# Side-chain replacements in a nanobody against a RiboL-PSP-HEPN protein

The target was a RiboL-PSP-HEPN domain-containing protein from Microbacteriaceae.

Target sequence: MEEPIGSPELERELLVMREDDLDDADYQVREVYAQYGLTNYSSQVLEKGILNTLVLKANSESPTPTAQNFDVLFAKYARLPFGQLLASFQKALPAETEAYDVLARALPLRNFIAHTFFWDRAVDFHSFSGREAMLSELMKAREVFESADALVNQVTRRVAAAAGIDADTFDRRLAEATDDLHARIPTD

Starting nanobody, numbered sequentially along the chain: QVQLVESGGGLVQPGGSLRLSCAASGSTEKFLYTGWYRQAPGEQRESVASMMEGVRAFYADSVKGRFTISRDNAKNTVALQMNSLKPEDTAVYYCHADLAEKYEAPDYWGQGTQVTVSS

This is the structural model for those sequences.
């Protein structure tokens, strides 16, 4: 007896039918949750980018820049909240003022999205126009986090170059990380 | 000094078609949100259609199946195709939008374009 795996054809049809069957309000509610998740995901990517930059900088200046030292530093920085990661970034990379200014503006936004957003938007969430405003707000916040991450990646490239890591190796690792993220996402 | 500029309004016979367009003057940023609204004399402004990046379009019940909102990425414009027009569709039509700008950037409204459906 074959496994009870639905056919890819049927599974795609059920996904399309479920979305098409939702009335506008139910679809919009589901989309708010989806955009909230994507926006929080983008903020986590940014936070990990800062973490990775700091670990790379610290390991490159260590008298013993081993993979084990990298792991120790990673564990240290991984425990820090975003605000402390940002303070560490400014201290370690004081010349990176443009990136720091963008990160400093992203911090209160990340705290708002992560901890307060639905509470402050509770009334809006119950109306069509309120949910449209929430969606726009989430998409704008995601743009902030993605733009900040792009600046952090530029800083990481400069730190890597200063540490003697060639550009081709850095570019390959960035492409692999992007491919790994896409491989973890269900098919469109 | 971003301004939304509507175009494509006019006079048309019942059953006819019009295509409205909306462009952002003073910005090259893409549209995140576009809503079309209309207001007839003595009436409240009402939502007609809206679209957002990656979200299916929404339509007022009175225009479903007749109107289609769309985006032209090459021109960075948003359009409202209005088919099977009725006298009840007569109104000033407004574009309302958010652009891919800073988080605190305001939303924008156009000045409006007149649509008149009359024999």
């Amino acid at each position: 007896m074959e496994e009870p795996i639905g056919s890819p054809e049927l599974e795609r049809e059920l996904l399309v039918m479920r979305e098409d069957d939702l009335d506008d309000a139910d679809y919009q509610v589901r989309e708010v949750y989806a955009q909230y998740g994507l926006t929080n995901y983008s903020s986590q990517v940014l936070e990990k980018g800062i973490l990775n930059t700091l670990v790379l900088k610290a390991n490159s200046e260590s008298p013993t820049p081993t993979a084990q030292n990298f792991d120790v530093l990673f564990a240290k920085y991984a425990r820090l909240p975003f605000g402390q990661l940002l303070a560490s970034f400014q201290k370690a990379l004081p010349a990176e003022t443009e990136a720091y200014d963008v990160l400093a503006r992203a911090l209160p936004l990340r705290n708002f999205i992560a901890h307060t957003f639905f509470w402050d938007r509770a009334v809006d969430f119950h109306s069509f126009s309120g949910r449209e405003a929430m969606l726009s707000e989430l998409m704008k916040a995601r743009e902030v986090f993605e733009s900040a991450d792009a600046l952090v990646n530029q800083v990481t490239r400069r730190v890597a170059a200063a540490a003697g890591i060639d550009a081709d190796t850095f570019d390959r690792r960035l492409a692999e990380a992007t491919d790994d993220l896409h491989a973890r996402i269900p098919t469109d | 000094q971003v301004q939304l500029v509507e175009s494509g309004g006019g006079l048309v016979q019942p059953g006819g078609s019009l295509r409205l367009s909306c462009a952002a003057s003073g910005s090259t940023e893409k549209f995140l949100y576009t809503g079309w609204y209309r207001q007839a004399p003595g009436e409240q402004r009402e939502s007609v259609a809206s679209m957002m990046e990656g979200v299916r379009a929404f339509y007022a019940d009175s225009v479903k199946g007749r109107f289609t909102i769309s985006r032209d990425n090459a021109k960075n414009t948003v359009a409202l195709q209005m088919n099977s027009l009725k006298p009840e569709d007569t109104a000033v039509y407004y574009c309302h939008a958010d652009l891919a700008e800073k988080y605190e950037a305001p939303d924008y409204w156009g000045q409006g374009t007149q649509v008149t459906v009359s024999s």

Every structure and binding outcome here was computed, not measured.

## 1. Position 104

Changing the nanobody's CDR3 glutamate 104 to glycine made binding less likely, by the model, than for the parent, the best design so far. No reliable pose emerged. Glu104 had no lasting target contact, so the contacts did not explain the decline.

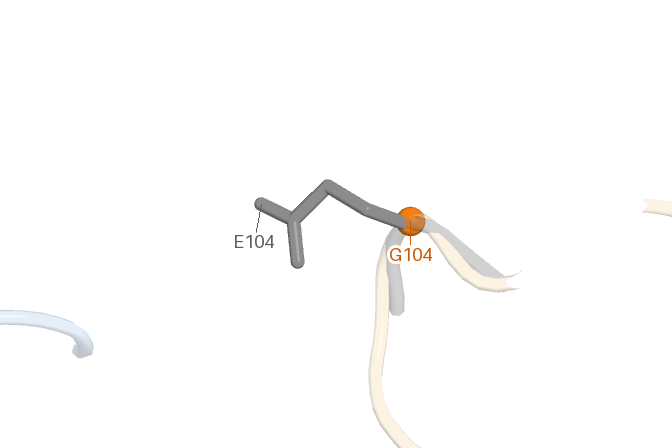
Glutamate 104 to glycine, with no target residue near enough to draw; close-ups show old side chains in gray, new ones in orange and target residues in blue. Throughout, dashed lines are the polar contacts of just the one model drawn; a bond that most other predictions lack is treated as absent in the text.

## 2. Positions 58 and 98

Replacing CDR2 phenylalanine 58 with alanine and CDR3 aspartate 98 with asparagine left the predicted likelihood of binding about the same, and the parent stayed. Phe58 had rested against target Asp24, Tyr27, Gln28 and Phe128; alanine reached only Phe128. Asn98 kept the hydrogen bond to target Ser136 but, being neutral, lost the salt bridge to Lys140. The pose shifted, and new packing elsewhere may have compensated.

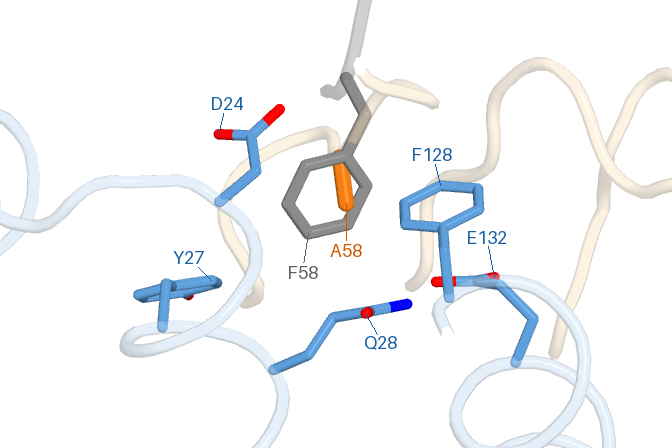
Phenylalanine 58 to alanine, with target Asp24, Tyr27, Gln28 and Phe128.

## 3. Position 52

With CDR2 methionine 52 changed to phenylalanine, the candidate was less likely to bind, by the model, and was dropped. Methionine had lain against target Leu135, Ser136 and Met139. The candidate had no dependable pose, perhaps because a rigid ring fitted poorly where an aliphatic chain had sat.

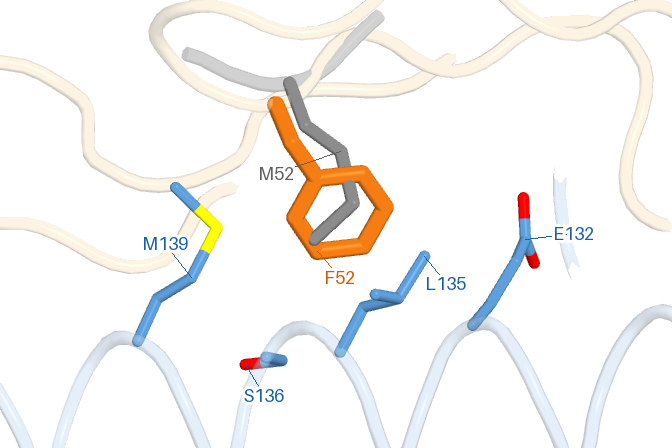
Methionine 52 to phenylalanine, with target Leu135, Ser136 and Met139.

## 4. Positions 58 and 99

Phenylalanine 58 to tyrosine, together with CDR3 leucine 99 to isoleucine, lowered the modelled chance of binding. The parent stayed, and the candidate's placement was uncertain. Tyrosine added a hydroxyl to a well-packed ring, while isoleucine added branching near the backbone where leucine had only grazed target Lys140. Either could have been responsible.

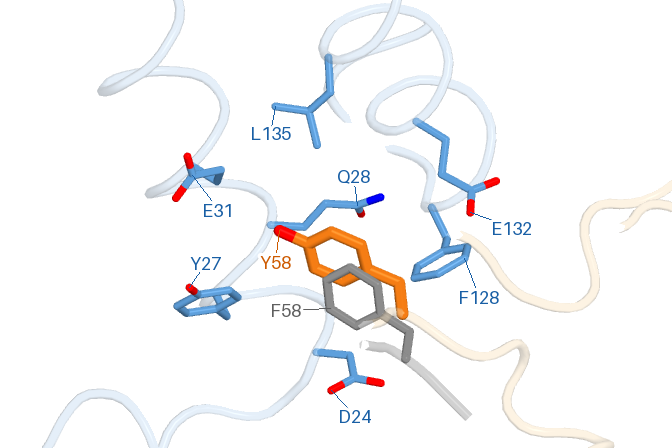
Phenylalanine 58 to tyrosine, with target Asp24, Tyr27, Gln28 and Phe128.

## 5. Position 56

The model judged binding far less likely after CDR2 arginine 56 became proline, and the candidate was discarded. Arg56 had formed a salt bridge with target Asp24, hydrogen-bonded to the backbones of Glu19 and Leu22, and met Tyr27 through both packing and its own backbone. Proline lacks the charge, reach and hydrogen-bond donors for this network, which probably explained why no convincing pose remained.

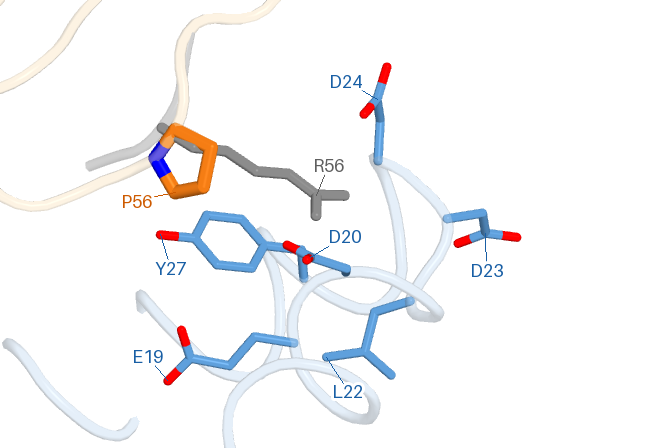
Arginine 56 to proline, overlaid on the parent's pose, with target Glu19, Leu22, Asp24 and Tyr27.

## 6. Position 98

Aspartate 98 to leucine made binding far more likely, by the model, and this candidate became the parent. Leucine gave up the hydrogen bond to target Ser136 and the salt bridge to Lys140, packing instead against both residues and Met139. The pose shifted, bringing nanobody Leu32, Tyr33 and Ser47 against target Glu143, Ser136 and Phe128, respectively, while Arg56 lost two hydrogen bonds. This patch apparently suited a nonpolar group, which could use the lysine's hydrocarbon stem and avoid the cost of stripping water from a carboxylate.

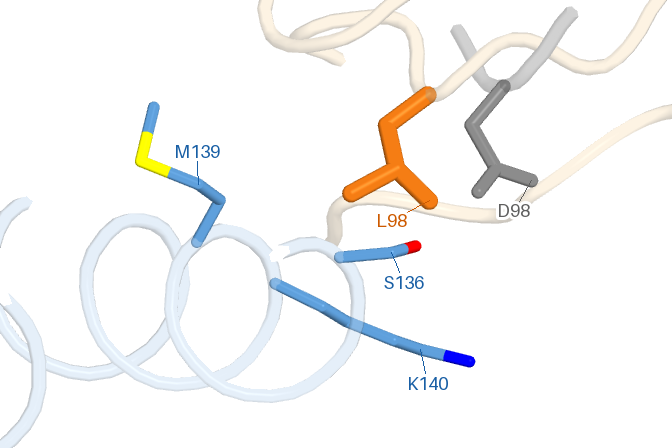
Aspartate 98 to leucine, with target Ser136, Met139 and Lys140.

## 7. Position 104

Glutamate 104 to serine made little difference to predicted binding and was not kept. Both side chains merely brushed target Glu143, Val144 and Ser147, suggesting a peripheral position.

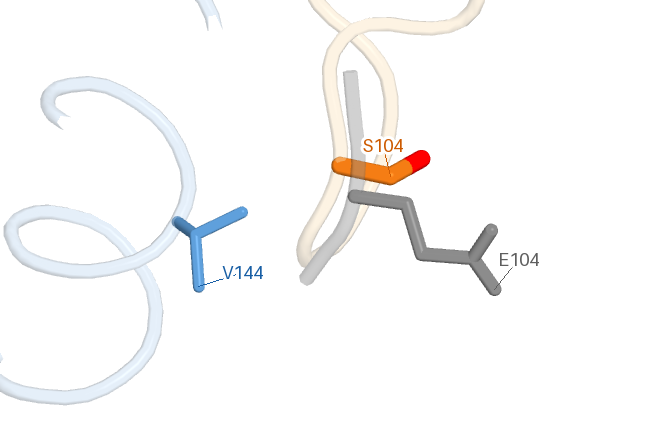
Glutamate 104 to serine, with target Val144.

## 8. Positions 32 and 50

A candidate combining CDR1 leucine 32 to tryptophan with CDR2 serine 50 to aspartate was much less likely to bind, by the model, and was set aside without a reliable pose. Leu32 had packed against target Glu143, and Ser50 had hydrogen-bonded to Glu132. Aspartate could have repelled Glu132, or tryptophan could have crowded the interface; the pairing left this unresolved.

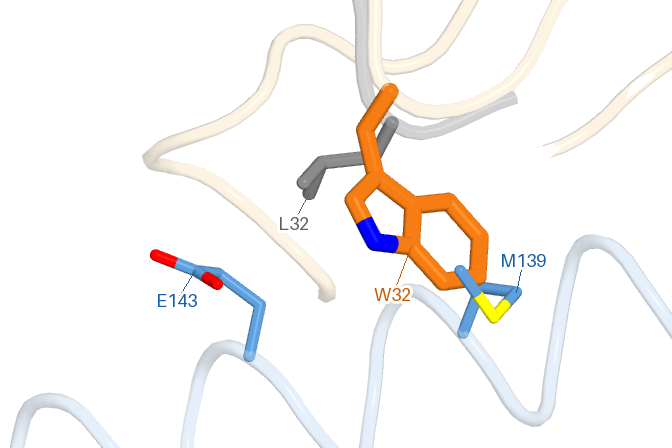
Leucine 32 to tryptophan, overlaid on the parent's pose, with target Met139 and Glu143.

## 9. Position 33

The modelled likelihood of binding rose with CDR1 tyrosine 33 to lysine, giving a new parent. Tyrosine had hydrogen-bonded to target Glu132 and leaned on Ser136. Lysine made a salt bridge with Glu132, hydrogen-bonded to Ser136 and packed along Leu135 and Met139. Its charged tip and nonpolar stem seemed to match this mixed helical surface. Nanobody Met52, Val55 and Arg56 also gained contacts.

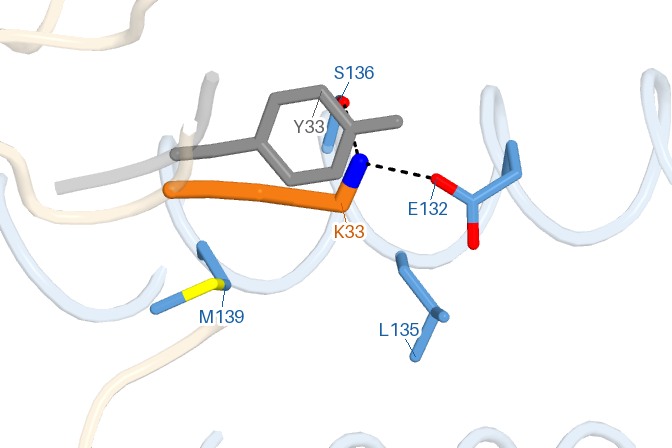
Tyrosine 33 to lysine, with target Glu132, Leu135, Ser136 and Met139.

## 10. Position 104

On this parent, glutamate 104 to glycine left binding about as likely as before, by the model, and was not adopted. Either residue only skimmed target Glu143 and Val144, with glycine also near Ser147. The same replacement had hurt the starting design's prediction, so its effect appeared to depend on the surrounding sequence.

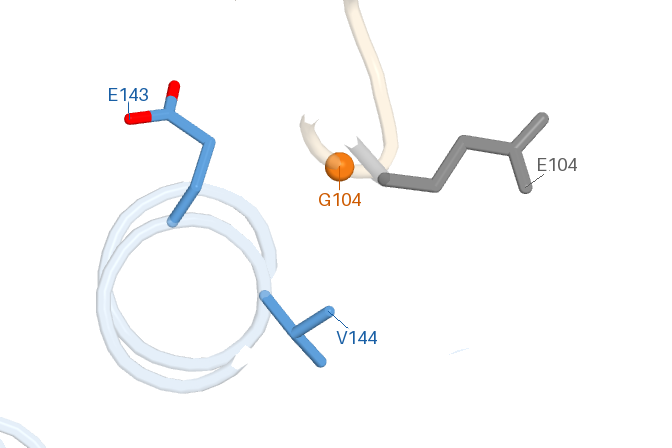
Glutamate 104 to glycine, with target Glu143 and Val144.

## 11. Position 102

Exchanging CDR3 lysine 102 for arginine scarcely altered the binding prediction, and lysine stayed. Both formed a salt bridge with target Glu98, so either positive group appeared adequate.

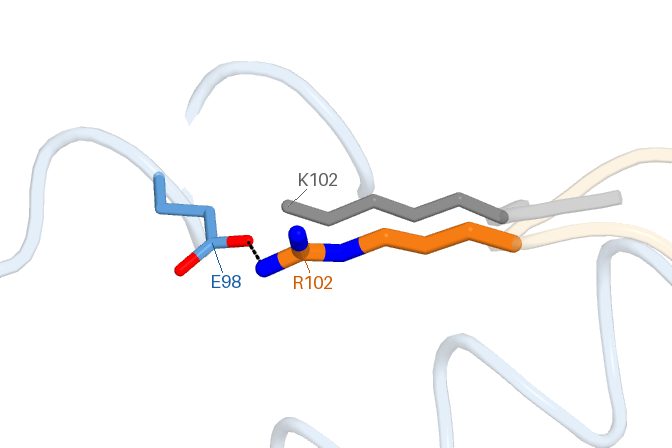
Lysine 102 to arginine, with target Glu98.

## 12. Position 105

CDR3 alanine 105 to phenylalanine gave a candidate less likely to bind, by the model, so alanine remained. The ring kept alanine's packing against target Lys140 and Glu143 and added Val144. The contacts alone did not explain the loss, though the extra bulk may have strained the loop.

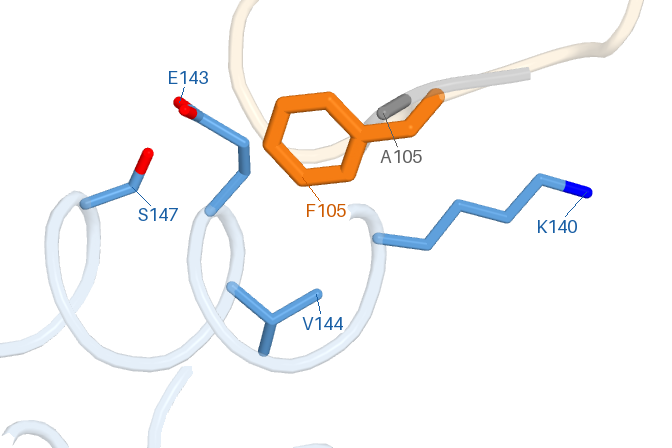
Alanine 105 to phenylalanine, with target Lys140, Glu143 and Val144.

## 13. Positions 56 and 103

When arginine 56 became glycine and CDR3 tyrosine 103 became tryptophan, the predicted chance of binding fell sharply. No trustworthy pose was found, and the parent stood. Glycine removed the side chain that bridged to target Asp24 and bonded to the nearby backbone. Tryptophan enlarged a ring that had packed against target Val102, Ser147 and Leu151. Losing arginine was a plausible cause, given the proline result, but tryptophan could also have contributed.

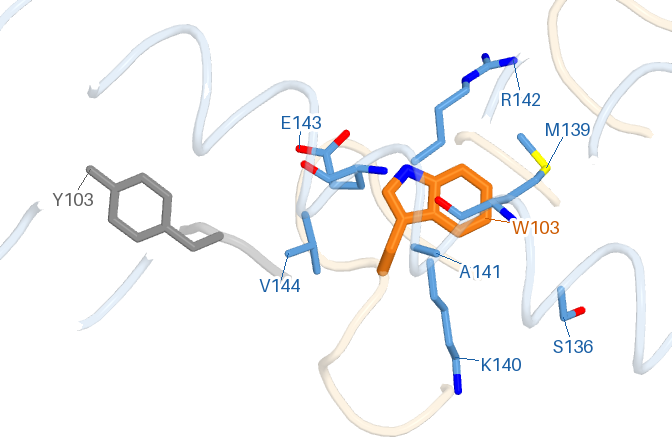
Tyrosine 103 to tryptophan, overlaid on the parent's pose, with target Met139, Lys140, Glu143 and Val144.

## 14. Positions 29 and 100

CDR1 glutamate 29 to glycine and CDR3 alanine 100 to threonine together made binding more likely, by the model, and both were carried forward. Position 29 had no stable target contact before or after. Threonine packed against target Glu143, which alanine had hardly reached. Nanobody Tyr103 gained packing on target Glu98, while Leu32 and Ala105 lost theirs on Glu143 and Lys140, respectively. Closer packing or the removal of a negative charge might have helped, but neither replacement was tested alone.

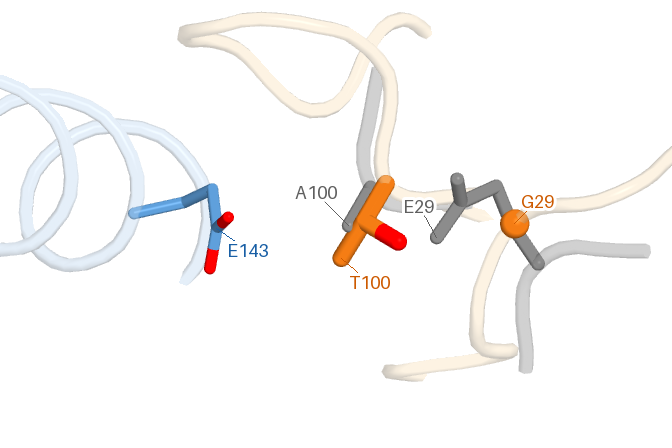
Alanine 100 to threonine and glutamate 29 to glycine, with target Glu143.

## 15. Position 30

Predicted binding held roughly level with CDR1 lysine 30 to arginine, and the parent was retained. Lysine had made no persistent target contact, and arginine only grazed target Glu143, apparently too lightly to matter.

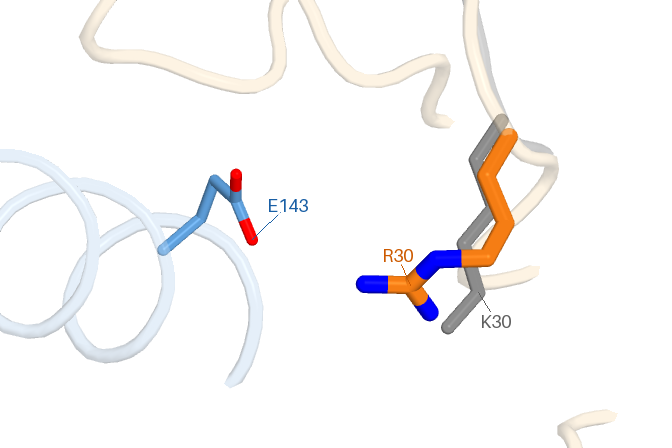
Lysine 30 to arginine, with target Glu143.

## 16. Position 101

CDR3 glutamate 101 to threonine left the candidate about as likely to bind, by the model, and was not kept. Neither residue engaged the target steadily. A new salt bridge between nanobody Glu104 and target Arg105 brought no evident benefit.

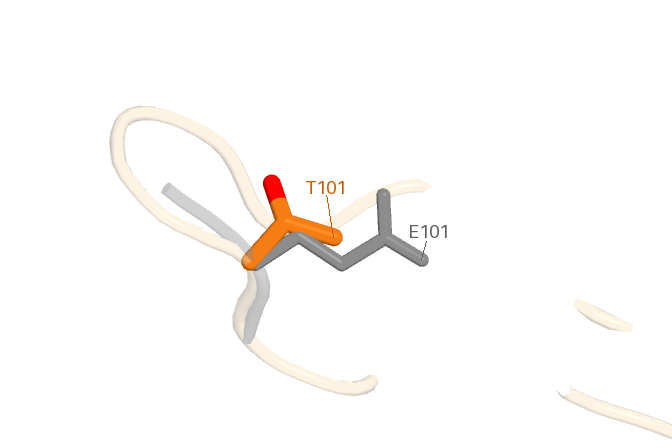
Glutamate 101 to threonine, with no target residue near enough to draw.

## 17. Positions 52 and 54

Methionine 52 to leucine, with CDR2 glycine 54 to serine, produced no clear change in the modelled chance of binding, and the parent stayed. Leucine kept methionine's packing against target Glu31 and Met139 but lost Gln35; position 54 remained out of steady contact. Nanobody Val55 and Arg56 lost packing on target Tyr27, and Arg56 lost its salt bridge to Asp24. That particular bridge therefore seemed less important than having the arginine itself.

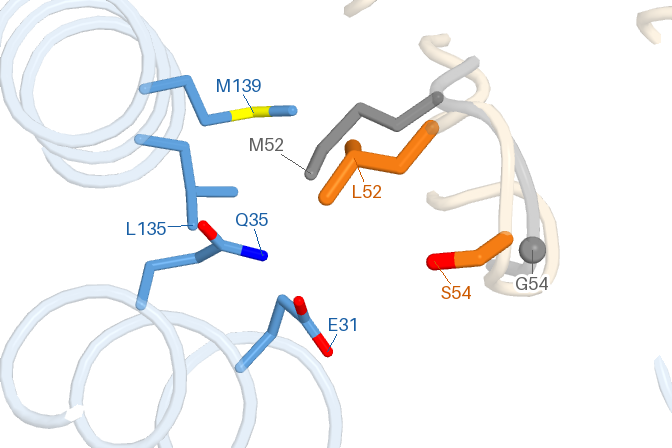
Methionine 52 to leucine and glycine 54 to serine, with target Glu31, Gln35, Leu135 and Met139.

## What the predictions favored

The best design came from candidate 14 and carried Gly29, Lys33, Leu98 and Thr100. By the model, it was far more likely to bind than the starting nanobody, and its interface was predicted with confidence.

Final sequence: QVQLVESGGGLVQPGGSLRLSCAASGSTGKFLKTGWYRQAPGEQRESVASMMEGVRAFYADSVKGRFTISRDNAKNTVALQMNSLKPEDTAVYYCHALLTEKYEAPDYWGQGTQVTVSS

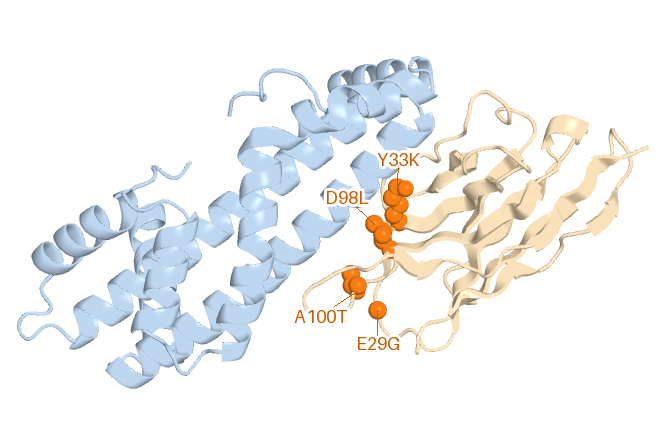
The final complex, with the target in pale blue, the nanobody in pale orange and side chains differing from the start as orange spheres.

The predictions favored nonpolar packing from nanobody position 98 against target Ser136 and Lys140, and a long, positive side chain at 33 to pair with target Glu132, which also accepted a hydrogen bond from nanobody Ser50. In CDR2, they favored arginine at 56, facing target Asp24 and the neighboring backbone, and tolerated methionine or leucine at 52, against target Met139. Nanobody Phe58 covered target Tyr27 and Phe128, although its ring did not appear indispensable.

In CDR3, the favored arrangement placed a positive residue at 102 opposite target Glu98, tyrosine at 103 against target Val102 and Leu151, and small residues at 100 and 105 beside target Glu143. Replacements at nanobody positions 30, 101 and 104 offered no gain.

The predictions argued against phenylalanine at 52 or 105 and against removing Arg56. Less certainly, because they came in pairs, they disfavored aspartate at 50 or tryptophan at 32, and tyrosine at 58 or isoleucine at 99.